User: The target is nicotinamide-nucleotide amidohydrolase PncC.

Target sequence: MTLARDVVAAAIAKGLTITTAESCTGGMVSAAITDIAGSSAMFERGFVTYSNTAKVEMVSVSEATLDAHGAVSEEVAAQMATGAANAARADVAVSITGIAGPGGSEHKPEGRVCFGVAAGGSVQTKTVEFGPIGRAQVRQRSVEAALTLIAEAIDSL

Starting binder sequence: SAEEQRLVDAEFEKYNREFMKNAEARFKRLVEENGGSLTPEQFQAFMARFFKEQRGLYEYVKDDVRERLAAAQ

Folding the sequences together gives this model.
Amino acid sequence: MTLARDVVAAAIAKGLTITTAESCTGGMVSAAITDIAGSSAMFERGFVTYSNTAKVEMVSVSEATLDAHGAVSEEVAAQMATGAANAARADVAVSITGIAGPGGSEHKPEGRVCFGVAAGGSVQTKTVEFGPIGRAQVRQRSVEAALTLIAEAIDSL
Amino acid sequence: SAEEQRLVDAEFEKYNREFMKNAEARFKRLVEENGGSLTPEQFQAFMARFFKEQRGLYEYVKDDVRERLAAAQ
């Protein structure tokens, strides 16, 4: 909540635009951003890429990368962020792909979430293991982590 | 209220100073990248973005001040 306010104010002050490519969070990061008055000045669009097909079609994730690493991977998160930044012509893009549960997926544990951040012509990735804390908590904690990553990217630019 | 409006305007001016510095820097860079001048279309696009951003900042500040005042009561 407070993080989203900081993101909006900082992005506007620096004249930066933000986009998102969300899978397991289902649009919750975009919702947190757009809940803040004035956010239309820094946030034009986000992408909800809930299926692998959507990741390919909307944000240019390669099928080879999905085949090799699965959707919940830093490799896919990097492509989601880069693809979203390019498609939206945004200065910063965050991507979120993970396993909210119940149970694991792709031979990976419940609560693993991979993030990508494309900014300044490069991309960085991060994996967080939230553990089996429940679907709602994995999704909420992912929103907080994504907003923190956006805030850090804005600060570095 | 008139007092609320004064608080909003004062708080906005704090944010606007940094915004204006960043906007000037972006304008100078855009002109340099474009060989020293802008077309009318480029200038209009810059100004449209500038005003959109400034309005967004004002809306942010107005809402933030109102929330802080409501919490204090």

Expert: All structures and binding effects discussed here are computed, and none is measured.

User: The first design makes the swap D64->I in the binder's second helix, where the aspartate only grazes the target's R5. How does it fare?

Expert: It underperforms the starting design in silico. The binder can no longer be placed reliably, so there are no new contacts to read. Isoleucine offers neither a charge nor a hydrogen bond, which may make it a poor neighbour for arginine. The starting design remains the current lead.

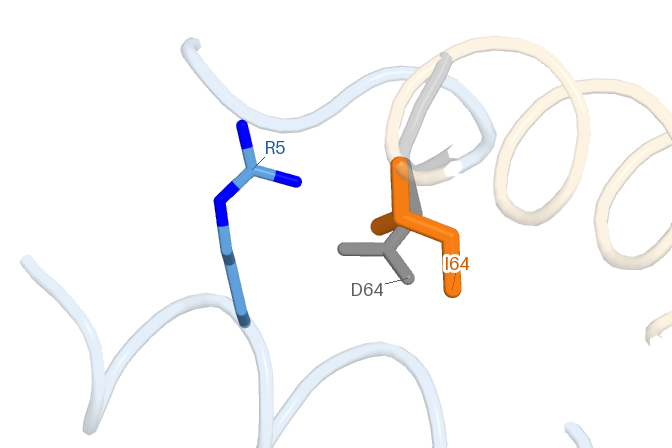
D64->I beside the target's R5, with the variant laid onto the earlier pose; in the close-ups the old side chain is gray, the new one orange and target residues blue. Here and below, any dashes link polar atoms that lie close in one sampled model; the description keeps to bonds found in a majority of the models.

User: In the binder's first helix, R26 lightly brushes the target's K14 and G15. What does R26->M do?

Expert: Predicted affinity is far lower, and the swap is dropped. No dependable binding arrangement emerges. Methionine keeps much of arginine's length but lacks its charged, hydrogen-bonding tip, which may matter where a target helix ends and leaves backbone carbonyls exposed.

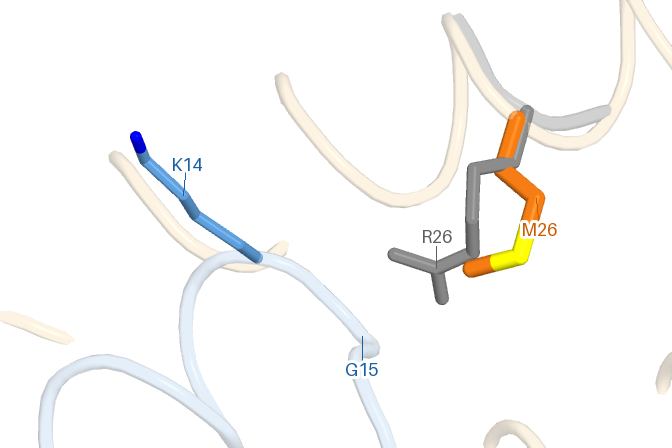
R26->M near the target's K14 and G15, with the variant overlaid on the earlier pose.

User: Binder N22, also in the first helix, hydrogen-bonds to the backbone of the target's A13 and rests against K14. What about N22->W?

Expert: This design is expected to be a weaker binder than the current lead, so N22 stays. Its position on the target is uncertain. A small amide can reach the backbone at close quarters, and a bulky indole probably cannot reproduce that geometry.

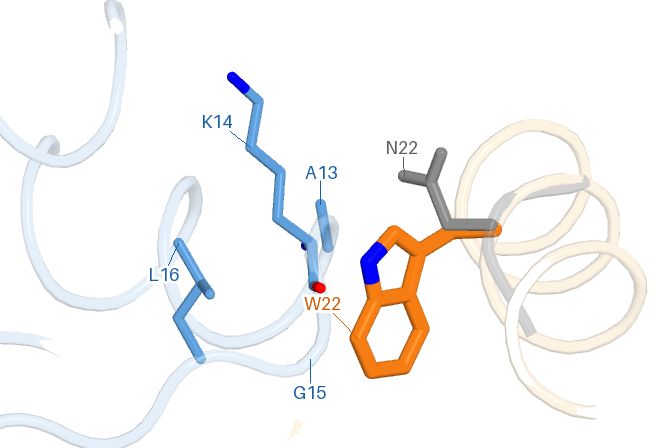
N22->W with the target's A13, K14, G15 and L16, the variant superposed on the earlier pose.

User: E53, in the binder's second helix, makes only glancing contact with the target's I12, G15 and A41. How does E53->L compare?

Expert: It outperforms the starting design in silico by a wide margin and becomes the current lead. L53 nestles against the target's I12 and G15. Hydrogen bonds to the target backbone also appear elsewhere, from binder R26 to K14, binder R49 to A41 and binder Y60 to R5. Burying a carboxylate against a nonpolar patch is costly, so leucine likely suits this surface better and lets the surrounding residues settle.

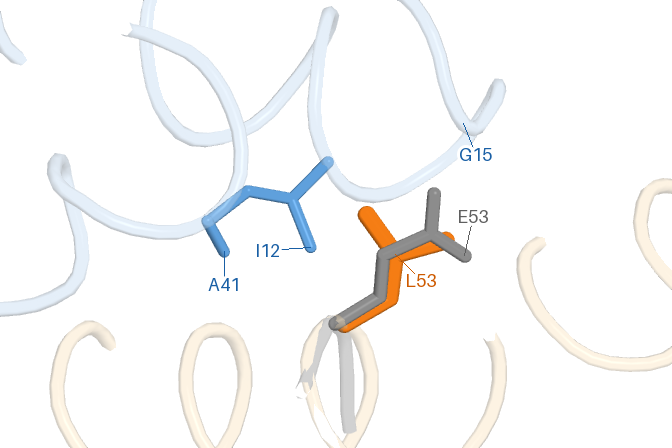
E53->L with the target's I12, G15 and A41.

User: In the current lead, the neighbouring binder residue K52 just skims the target's S40 and A41. What happens with K52->R?

Expert: Predicted affinity is lower, so lysine is kept. R52 has only faint contact with the target's A41. Binder R49 moves its backbone hydrogen bond from the target's A41 to G15, and binder Y60 loses its bond to the backbone of R5. The charge is unchanged, so the broader arginine tip may be nudging the helix out of position.

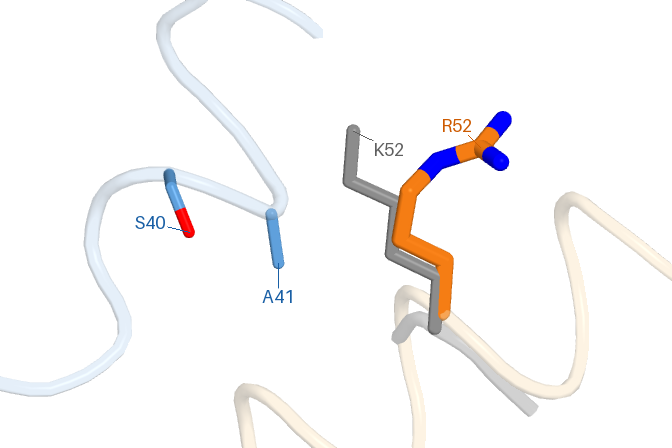
K52->R next to the target's S40 and A41.

User: Further along that helix, binder E59 sits at the fringe of the target's loop residues A37 and G38. What is the effect of E59->Q?

Expert: The design is expected to be a much weaker binder and is set aside. The prediction does not settle on a trustworthy complex. Glutamine is nearly the same shape as glutamate, which points to the lost negative charge, although such light contacts don't explain why it would matter.

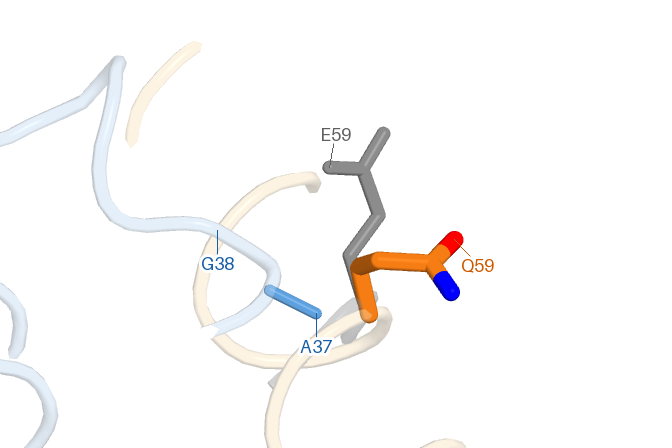
E59->Q by the target's A37 and G38, with the variant placed on the earlier pose.

User: Binder R26 now hydrogen-bonds to the backbone of the target's K14 and lies against K14 and G15. How does R26->K do?

Expert: Predicted affinity is about the same, and the current lead keeps its arginine. K26 hydrogen-bonds to the backbone of the target's G15 instead. Lysine is also long and positively charged, so it can plausibly do a similar job at the end of the target helix.

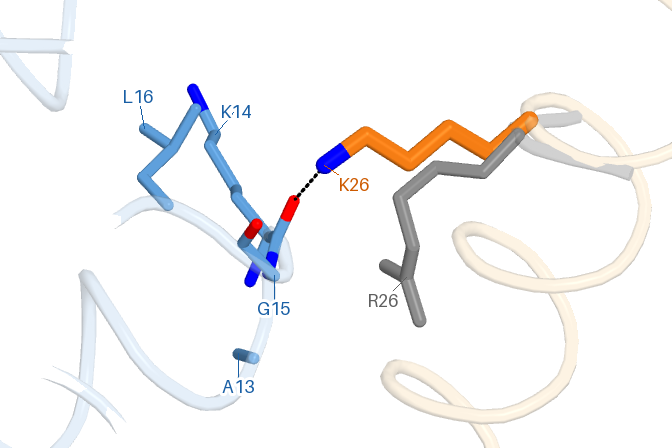
R26->K with the target's A13, K14, G15 and L16.

User: And R26->D, replacing that same arginine at the target's K14 and G15?

Expert: It underperforms the current lead in silico and is not kept. D26 scarcely reaches the target's K14, and the backbone bond is gone. Binder R49 switches its hydrogen bond from the target's A41 to G15, while binder K52 leans on A41. An acid near a lysine might seem attractive, but the arginine's bond is to the backbone, and aspartate is short and cannot donate to a carbonyl.

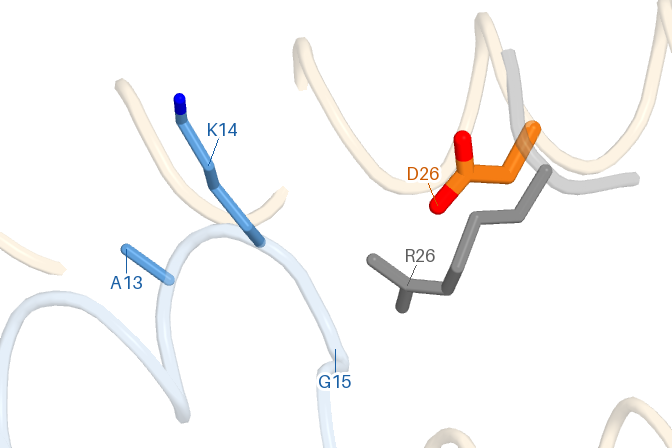
R26->D near the target's A13, K14 and G15.

User: E18, in the binder's first helix, has no consistent contact with the target. What comes of E18->S?

Expert: The design performs on a par with the current lead in silico, and the swap is not carried forward. S18 makes no lasting contact either, though binder K52 comes to rest on the target's A41. Position 18 seems to contribute little to the interface.

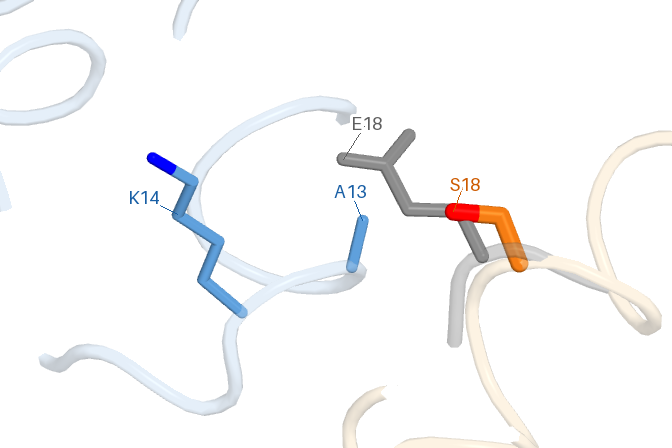
E18->S, with the target's A13 and K14 nearby.

User: Binder L57, in the second helix, sits against the target's I12. What does L57->F give?

Expert: A weaker binder is expected, so L57 stays. F57 spreads across the target's A9, I12 and A13, and binder K52 gains contact with A41. The wider contact does not account for the loss. Perhaps the rigid ring fits less comfortably between the helices than leucine does.

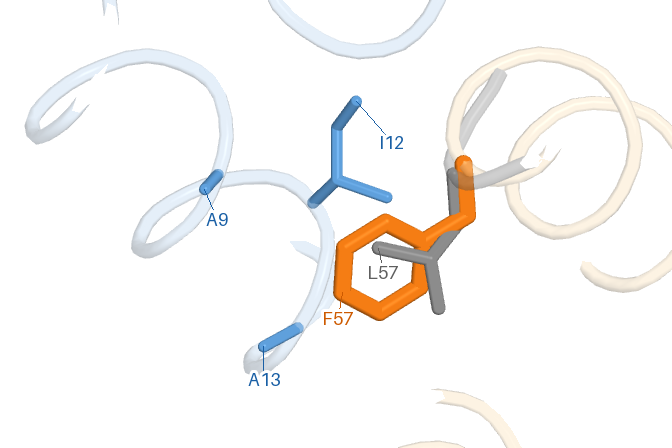
L57->F against the target's A9, I12 and A13.

User: Binder L53 is tucked against the target's I12 and G15. How does L53->Y fare?

Expert: Predicted affinity falls sharply, and the current lead is unchanged. The variant has no convincing placement on the target. Tyrosine is larger and ends in a polar hydroxyl, so it probably overfills a spot suited to a compact nonpolar side chain.

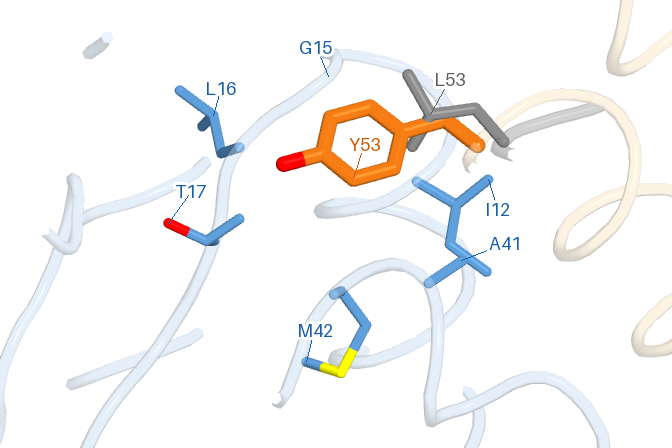
L53->Y amid the target's I12, G15, L16, T17, A41 and M42, with the variant laid onto the earlier pose.

User: In the current lead, binder N22 touches the target's A13 and hydrogen-bonds to its backbone. What about N22->R?

Expert: This design underperforms heavily in silico and is dropped. R22 bonds to the backbone of the target's K14 and lies along G15 and L16, and the whole binder shifts. Binder Y15 now meets the target's I12 and A13, and binder E18 meets K14. However, binder F19 leaves A13, and binder R26 and R49 lose their backbone bonds to K14 and A41. As with tryptophan, the side chain is probably too big for the space asparagine occupies.

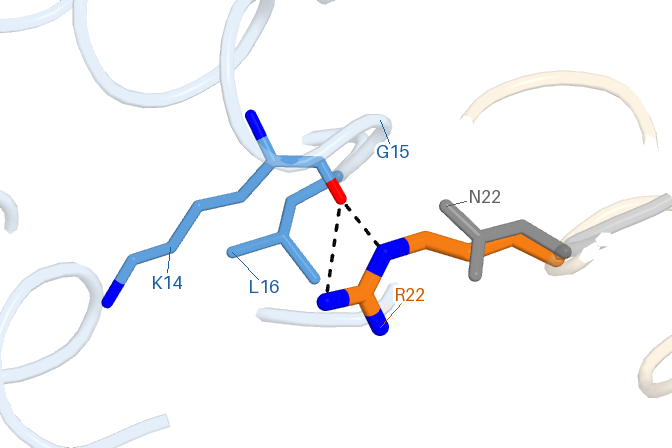
N22->R with the target's K14, G15 and L16, the old binder laid onto the new pose.

User: Back at binder E59, with its slight contact to the target's A37 and G38, what does E59->D do?

Expert: Predicted affinity is essentially unchanged, and E59 is retained. D59 brushes the same loop, and binder K52 picks up contact with the target's A41. Together with the glutamine result, this suggests that charge matters more than length here, though no charged partner is evident.

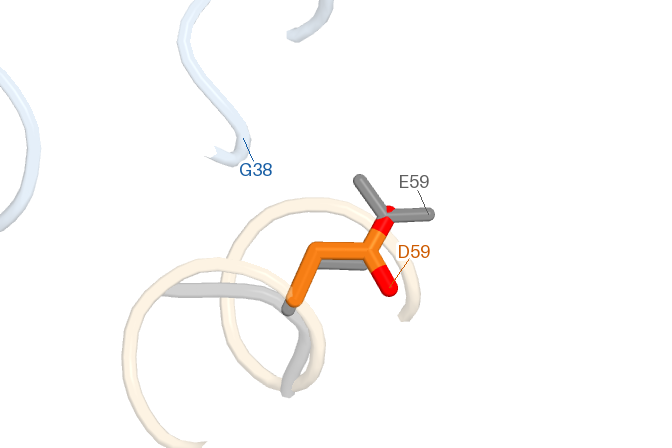
E59->D beside the target's G38.

User: Y60, in the binder's second helix, hydrogen-bonds to the backbone of the target's R5 and covers R5, A9 and I36. How does Y60->L compare?

Expert: It is expected to be a stronger binder, and it becomes the current lead, carrying both L53 and L60. Leucine gives up the hydrogen bond but keeps contact with the target's R5, A9 and I36 and adds V8. Binder D64 also closes in on R5. This patch is largely aliphatic, including the stem of the arginine, so a snugger nonpolar fit apparently outweighs the lost bond.

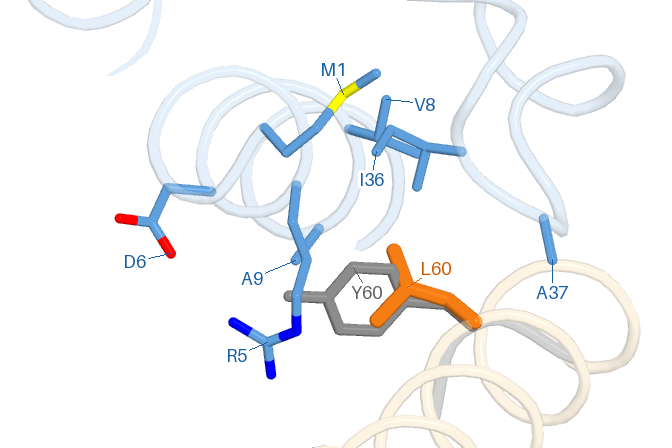
Y60->L among the target's M1, R5, D6, V8, A9, I36 and A37.

User: Binder D64 now presses against the target's R5 and forms a salt bridge with it. What happens with D64->T?

Expert: The design outperforms the current lead in silico and takes its place, keeping the earlier leucine swaps. T64 hydrogen-bonds to the target's R5 in place of the salt bridge. Binder E67 also pairs with that arginine, so another negative charge may be unnecessary, and a neutral hydroxyl costs less to shield from water. Isoleucine, tried on the starting design, is similarly branched but cannot make this bond.

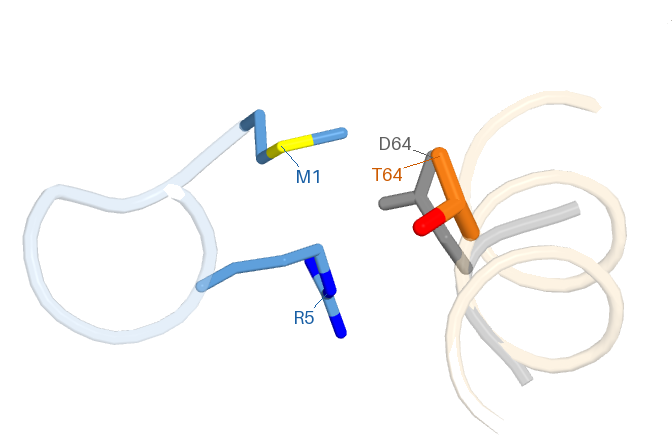
D64->T with the target's M1 and R5.

User: L7, early in the binder's first helix, makes no regular contact with the target. What is the result of L7->Q?

Expert: The design is expected to bind about as well as the current lead, which keeps L7. Q7 also stays clear of the target, so trading a nonpolar side chain for a polar one here probably leaves the interface undisturbed.

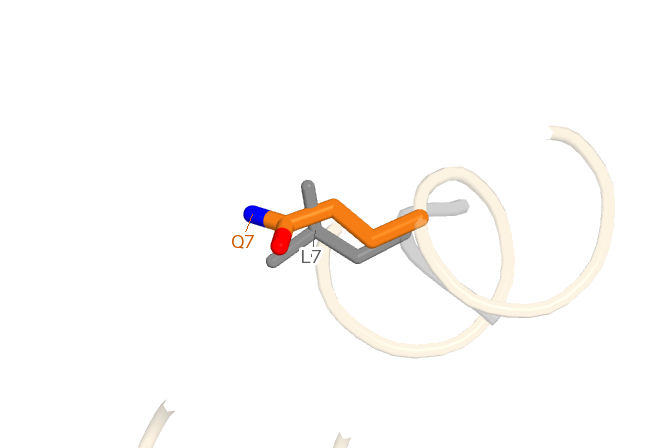
L7->Q, with no target residue close enough to be drawn.

User: In the current lead, binder R26 rests against the target's K14. What does R26->L do?

Expert: Predicted affinity is lower, so arginine stays. L26 makes only marginal contact with the target's K14, although binder L53 gains contact with A41. Of the replacements tried here, only lysine holds level, which suggests a preference for a long, positive side chain even when no backbone bond is evident.

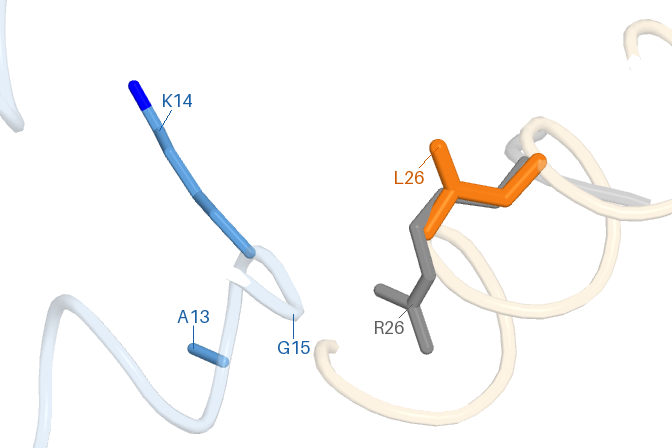
R26->L near the target's A13, K14 and G15.

User: Which design is best overall?

Expert: The one combining E53->L, Y60->L and D64->T. It is expected to be a much stronger binder than the starting design, and its interface is predicted with confidence.

Final binder sequence: SAEEQRLVDAEFEKYNREFMKNAEARFKRLVEENGGSLTPEQFQAFMARFFKLQRGLYELVKDTVRERLAAAQ

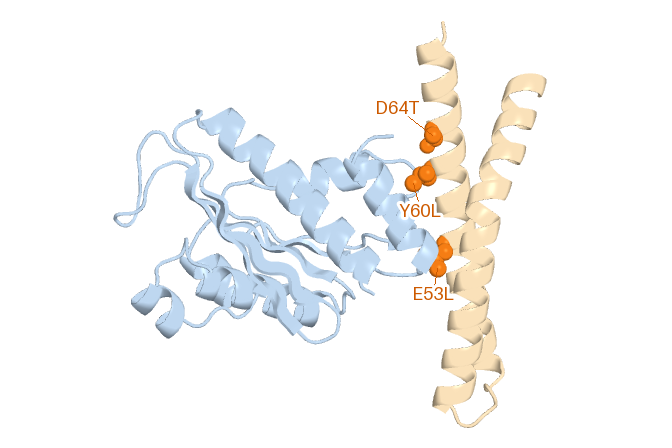
The whole final complex, with the target pale blue, the binder pale orange and the side chains that differ from the start, L53, L60 and T64, as orange spheres.

User: What does this target want from a binder?

Expert: The predictions favor a compact nonpolar core on the binder's second helix, with L53 against the target's I12 and G15, L57 retained nearby, and L60 over R5, V8, A9 and I36. Leucine does better than the aromatic tried at each of these positions, and far better than glutamate at 53.

Around that core, they favor well-sized polar side chains. The target's R5 takes a hydrogen bond from binder T64 and a salt bridge from binder E67. Where the target helix ends at A13 and K14, the binder does best with a small asparagine at 22 and arginine or lysine at 26. Binder R49 and K52 meet the target's A41, while binder E59 and D63 rest on A37, with either acid tolerated at 59. Binder positions 49, 63 and 67 are never varied, so their preferences are untested, and 7 and 18 tolerate the swaps tried.

In the binder, the predictions argue against bulky residues at 22, nonpolar or acidic ones at 26, arginine at 52, removing the charge at 59 and isoleucine at 64. Throughout, they favor a side chain that fits its site over one that simply touches more of the target.